Scientist: The target is urease subunit beta from Albidiferax ferrireducens: MIPGELFTDGPEHVLNPGRRAHTLAVVNASDRPIQVGSHYHFAETNGALGFDRAAAKGMRLNIASGSAVRLEPGQQRTVELVDYAGDRIVYGFRGLTQGAL

The starting binder is a nanobody, numbered sequentially: QWQLVESGGGLVQAGGSLRLSCTASGFTVSNHPMGWYRQTAGNEREWVAFIRRSGLTVYADSVKGRFTISRDNAKNTVYLQMNSLKPEDTAVYYCAAFEEGGDGDDGGGPIYWGQGTPVTVSS

Here is the predicted structure of the unmutated complex.
């Protein structure tokens, strides 16, 4: 047993002084509205949303905490994502669990 | 027991064409959003194209103008016609079916995947 996610602590905060951010085009292919909250790991959102999921790994919407983006059926939107930089360091063992668990 | 079976993959020269097929059983393809994804080693599955229940189609920017998704309801089959293929299109291609979920934040119904069909585009 390795409680061993200790390897992910610490120096990463120093190495990421600014948050990584970028934009992605997202399409809602479903016939129902889909809403994504500000804290949700964007790469894990509903599969009926079409976008580059590899580019969204470790990221969330760059919007105010507690707010959300709503995509209507068939809507395409450009969203801005931001890295979980602080959260990635604290969230290391969660973000390093390869959907496992 | 929804099942999706992809076929039509193979080796093709750059500039060539392939047509992928995805035959469904256990459900009717026209009743659900359907899509194609692709995956290269070490990466997440990348969206390629969707066809909505209405028949409207949407494409990733990287394939727009080259790929066409369509369906044949009589054969319960969805197609991906891939033209002007590039080495960057090399991947395992997966068909996906999306069960309509209830209205809800962040979510929807489960996604059903086929086993994939490999496509290799050589230069």
């Amino acid at each position: 047993m390795i409680p061993g996610e200790l390897f992910t602590d610490g120096p990463e905060h120093v190495l990421n002084p600014g948050r990584r951010a970028h934009t992605l085009a997202v399409v809602n292919a479903s016939d129902r509205p889909i809403q994504v909250g500000s804290h949700y790991h964007f790469a894990e959102t509903n599969g009926a949303l079409g976008f580059d999921r590899a580019a969204a790994k470790g990221m969330r919407l760059n919007i105010a905490s507690g707010s959300a983006v709503r995509l209507e059926p068939g809507q395409q939107r450009t969203v801005e994502l931001v890295d979980y930089a602080g959260d990635r360091i604290v969230y290391g063992f969660r973000g390093l669990t390869q959907g496992a668990l | 027991q929804w099942q999706l079976v992809e076929s039509g993959g193979g080796l093709v020269q750059a500039g060539g064409s392939l047509r992928l097929s995805c035959t469904a059983s256990g459900f009717t393809v026209s009743n659900h959003p359907m899509g194609w994804y692709r995956q290269t080693a070490g990466n997440e599955r990348e969206w390629v194209a969707f066809i909505r229940r209405s028949g409207l189609t949407v494409y990733a920017d990287s394939v727009k103008g080259r790929f066409t998704i369509s369906r044949d309801n009589a054969k319960n089959t969805v197609y991906l016609q891939m033209n002007s293929l590039k080495p960057e299109d090399t991947a395992v291609y997966y068909c996906a079916a999306f069960e309509e979920g209830g209205d809800g934040d962040d979510g929807g119904g489960p996604i059903y995947w086929g086993q994939g069909t490999p496509v290799t585009v050589s230069s």

Colleague: All structures and effects here come from computation rather than experiment.

Scientist: What do the binder replacements G101K and D105N, in CDR3, do?

Colleague: The predicted effect is strongly positive, and both are kept. A convincing binding mode appears where there was none. Asn105 hydrogen-bonds to the backbone of target Gln35, while Lys101 only grazes target Arg32. Either replacement could be responsible.

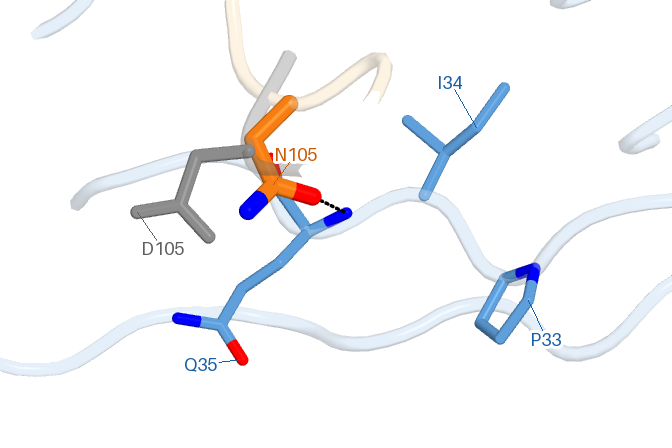
D105N beside target Pro33, Ile34 and Gln35, with the old side chain gray, the new orange and the target blue. Here and below, any dashes link polar atoms that lie close in one sampled model; the text counts only contacts that most of the models share.

Scientist: What about F50Y and G108L?

Colleague: They score far below the best design so far, with no reliable pose. Binder Phe50 rests against target Ala29 and Gly47 through Gly50, where an added hydroxyl may be costly to bury. Leu108 could also restrict the binder's loop.

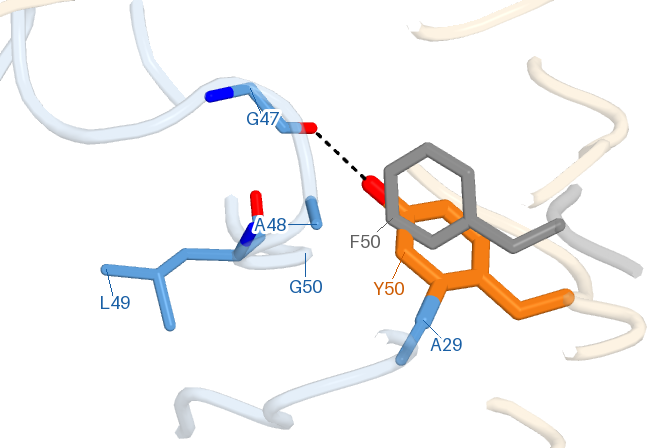
F50Y with target Ala29 and Gly47 through Gly50.

Scientist: And R52S, G102D, N105W and D106Y?

Colleague: They are predicted to be strongly deleterious. Beforehand, binder Arg52 forms a salt bridge with target Asp31, and binder Asp106 hydrogen-bonds to the target backbone at Gln35, Gly37 and Asn46. Afterwards, the placement is too uncertain to trace the cause.

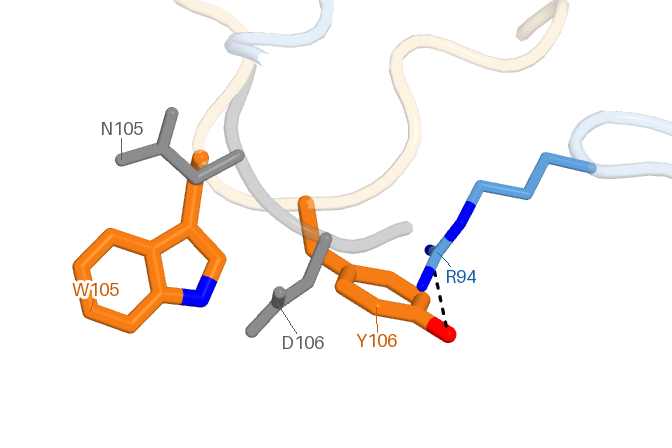
D106Y and N105W near target Arg94, with the old binder overlaid on the new pose.

Scientist: How does K101S with N105W fare?

Colleague: It scores below the best design so far. Ser101 makes no lasting contact, while Trp105 lies against target Gln35 and Ala68 without asparagine's hydrogen bond. The binder shifts, perhaps to accommodate the bulky ring.

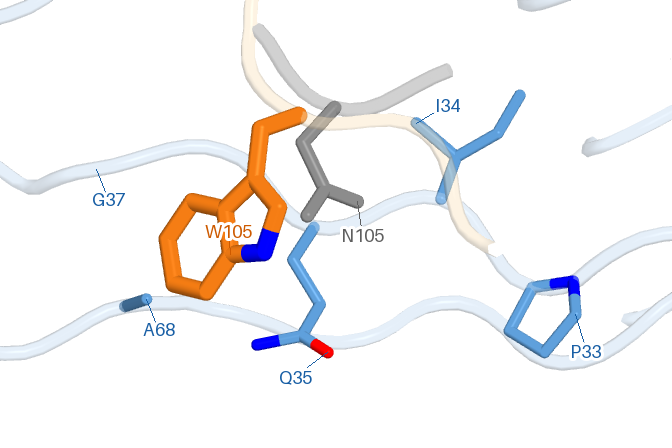
N105W with target Gln35, Gly37 and Ala68.

Scientist: What happens with R52N and P110E?

Colleague: This round is predicted to be neutral, and neither is kept. Asn52 trades the salt bridge to target Asp31 for a hydrogen bond, and Glu110 touches target Ala100. That salt bridge may be dispensable.

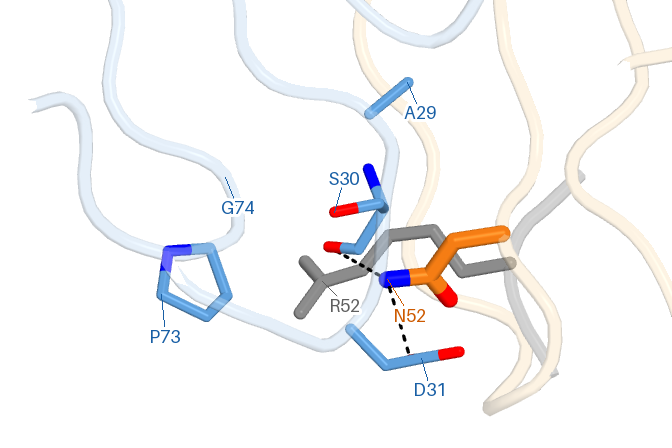
R52N beside target Ala29, Ser30 and Asp31.

Scientist: And G109A, P110D and I111E?

Colleague: The predicted effect is large and positive, so all three carry forward. The old residues only skim the target. Now Asp110 forms a salt bridge with target Arg32, and Glu111 hydrogen-bonds to the backbone of target Gly47, while Ala109 has no stable contact. The acids plausibly help, though neither is tested alone.

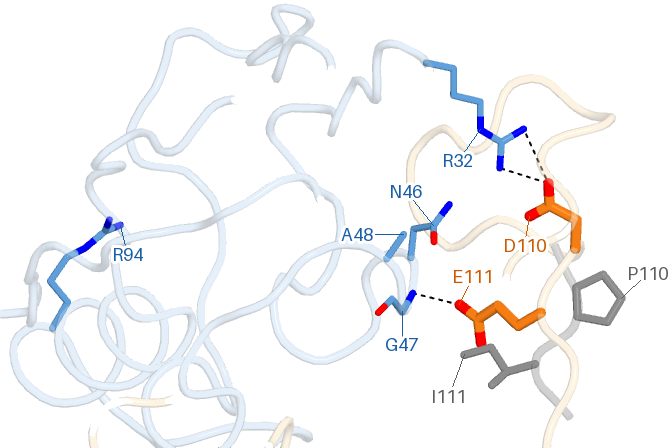
I111E and P110D with target Arg32, Asn46 and Gly47.

Scientist: What do P33L and G107H do?

Colleague: They score level with the best design so far and are not adopted. Leu33, in CDR1, still touches target Ala29 but exchanges Ser30 for Ala48, and His107 leans on target Tyr40. Gains and losses elsewhere may cancel.

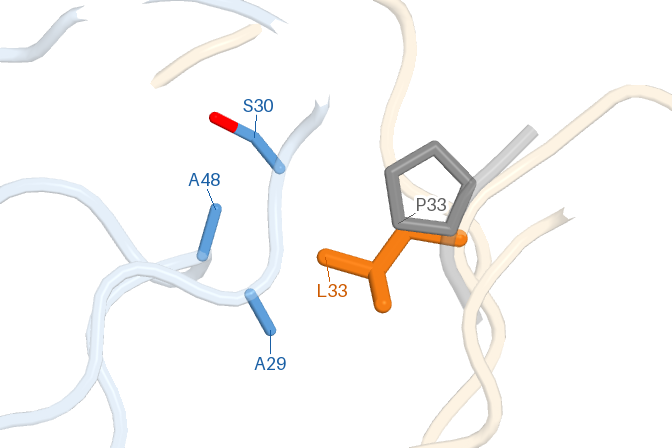
P33L beside target Ala29, Ser30 and Ala48.

Scientist: How about R52W, G102S, D106L and G107N?

Colleague: The predicted effect is strongly negative, leaving no dependable pose. Binder Gly102, Asp106 and Gly107 hydrogen-bond to the target through their backbones, so replacing them may distort CDR3. Tryptophan may also be too large at position 52.

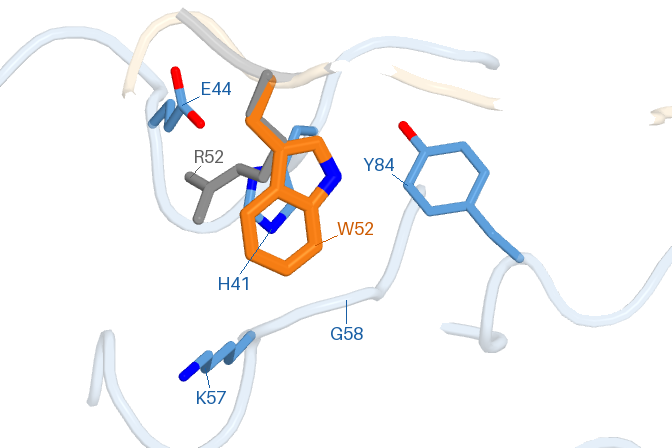
R52W near target His41, Lys57 and Tyr84, with the old binder overlaid on the new pose.

Scientist: What comes of H32N, R52L, E100G and D103R?

Colleague: They score above the best design so far, and all four are kept. Leu52 gives up arginine's polar bonds but still rests on target Ala29. Gly100 removes a negative charge near target Asp31, possibly easing repulsion. Neither Asn32 nor Arg103 holds a steady contact, and binder Asn105 loses its bond to target Gln35. The credit belongs to the set.

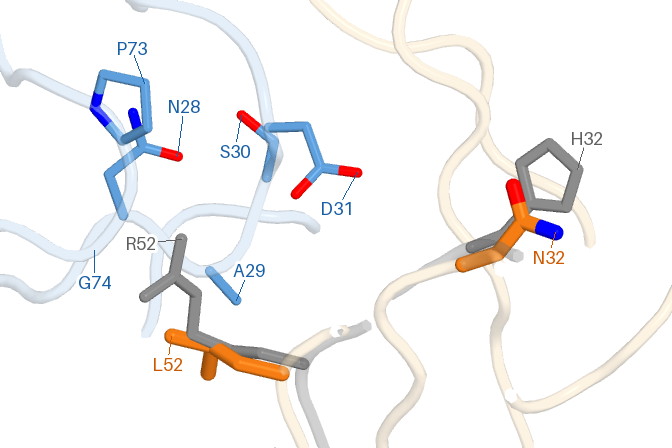
R52L and H32N with target Ala29, Ser30 and Asp31.

Scientist: And F50M with G108M?

Colleague: The pair is predicted to be strongly deleterious, and the binding mode becomes uncertain. Flexible methionine may poorly replace the flat ring covering target Val27, Ala29 and Ala48 through Gly50. Binder Gly108 only brushes the target, but its flexibility could matter.

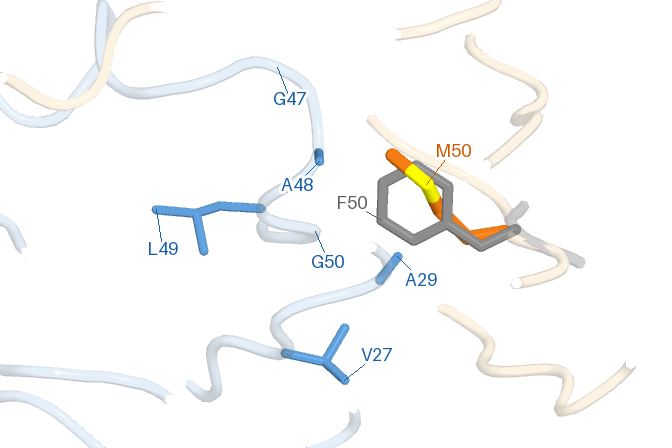
F50M with target Val27, Ala29 and Gly47 through Gly50.

Scientist: What about F98I, G102D, N105Y and A109S?

Colleague: This round scores far below the best design so far, without a trustworthy pose. Branched isoleucine may fit poorly where binder Phe98 lies on target Gly47 and Ala48. The other replacements could disturb CDR3, whose Ala109 backbone bonds to target Asn46.

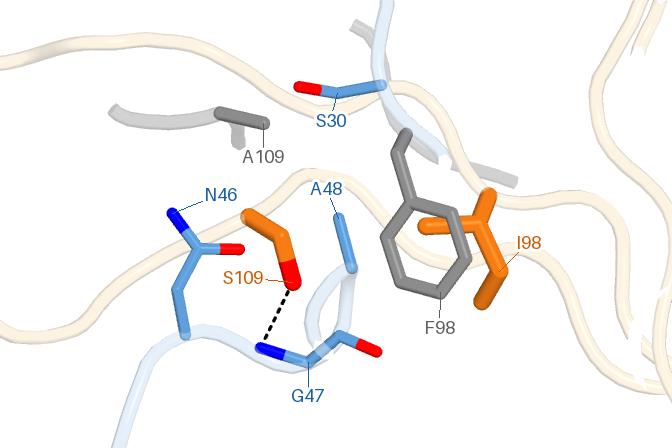
A109S and F98I with target Asn46, Gly47 and Ala48.

Scientist: How do D106Y and E111T fare?

Colleague: Their predicted effect is negative. Tyr106 loses aspartate's backbone pairing with target Gln35. Thr111 loses the hydrogen bond to target Gly47, probably because it lacks glutamate's reach.

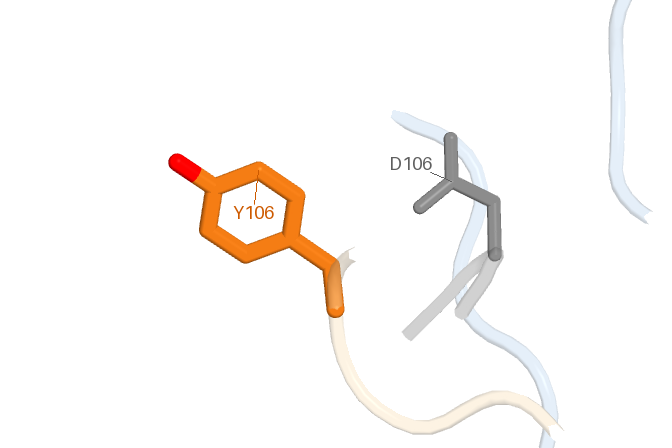
D106Y, with the old binder overlaid on the new pose and no target residue close enough to draw.

Scientist: And L52R, D106V, G108T and E111T?

Colleague: Together they score far below the best design so far. Arg52 regains its salt bridge to target Asp31, Val106 meets target Val36 and Tyr40, and Thr108 touches target Asn46. These apparently cannot offset the hydrogen bonds lost from binder Asp106, Glu111 and Tyr37.

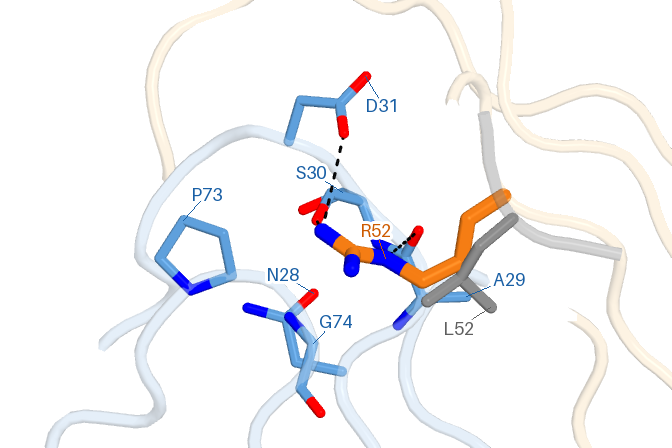
L52R beside target Ala29, Ser30 and Asp31.

Scientist: What do L52W and F98M do?

Colleague: They are predicted to be strongly deleterious, with no well-defined pose. Tryptophan may crowd leucine's spot against target Ala29, while methionine removes the ring lying on target Gly47 and Ala48. Their effects cannot be separated.

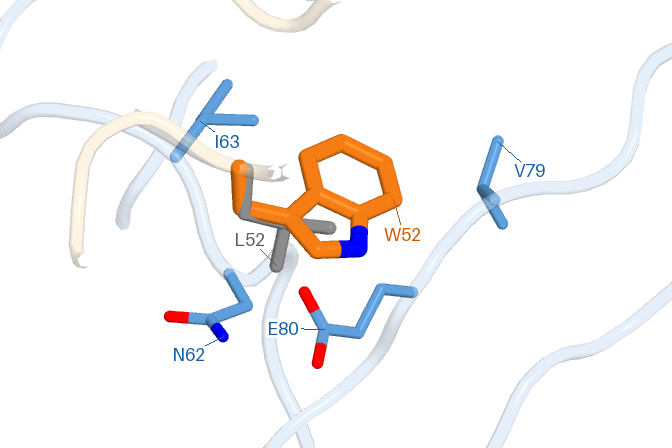
L52W near target Asn62, Ile63 and Val79, with the old binder overlaid on the new pose.

Scientist: Which design is best overall?

Colleague: The one combining H32N, R52L, E100G, G101K, D103R, D105N, G109A, P110D and I111E, which scores far above the start: QWQLVESGGGLVQAGGSLRLSCTASGFTVSNNPMGWYRQTAGNEREWVAFILRSGLTVYADSVKGRFTISRDNAKNTVYLQMNSLKPEDTAVYYCAAFEGKGRGNDGGADEYWGQGTPVTVSS

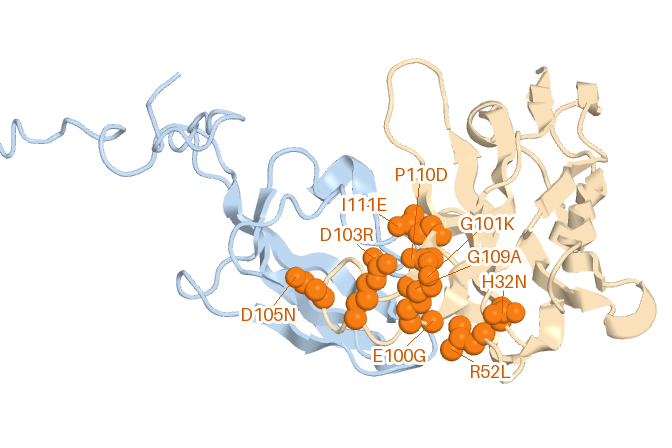
The final complex, with the target pale blue, the binder pale orange and changed side chains as orange spheres.

Scientist: What does this target want from a binder?

Colleague: The predictions favor aromatic cover over its small side chains and exposed backbone. Binder Trp47, Phe50 and Phe98 together span target Val27, Ala29 and Gly47 through Phe51, while binder Tyr37 hydrogen-bonds to that backbone. Binder Pro33, Leu52 and Val58 add compact nonpolar contacts, and binder Arg53 rests on target Asp31.

In CDR3, they favor Asp106 and Ala109 bonding through their backbones to target Gln35 and Asn46, respectively, and a long hydrogen-bond acceptor, Glu111, reaching target Gly47. They disfavor replacing binder Phe50, Phe98, Gly102, Asp106 or Gly108, shortening Glu111, or placing tryptophan at 52, although each warning rests on replacements made in combination.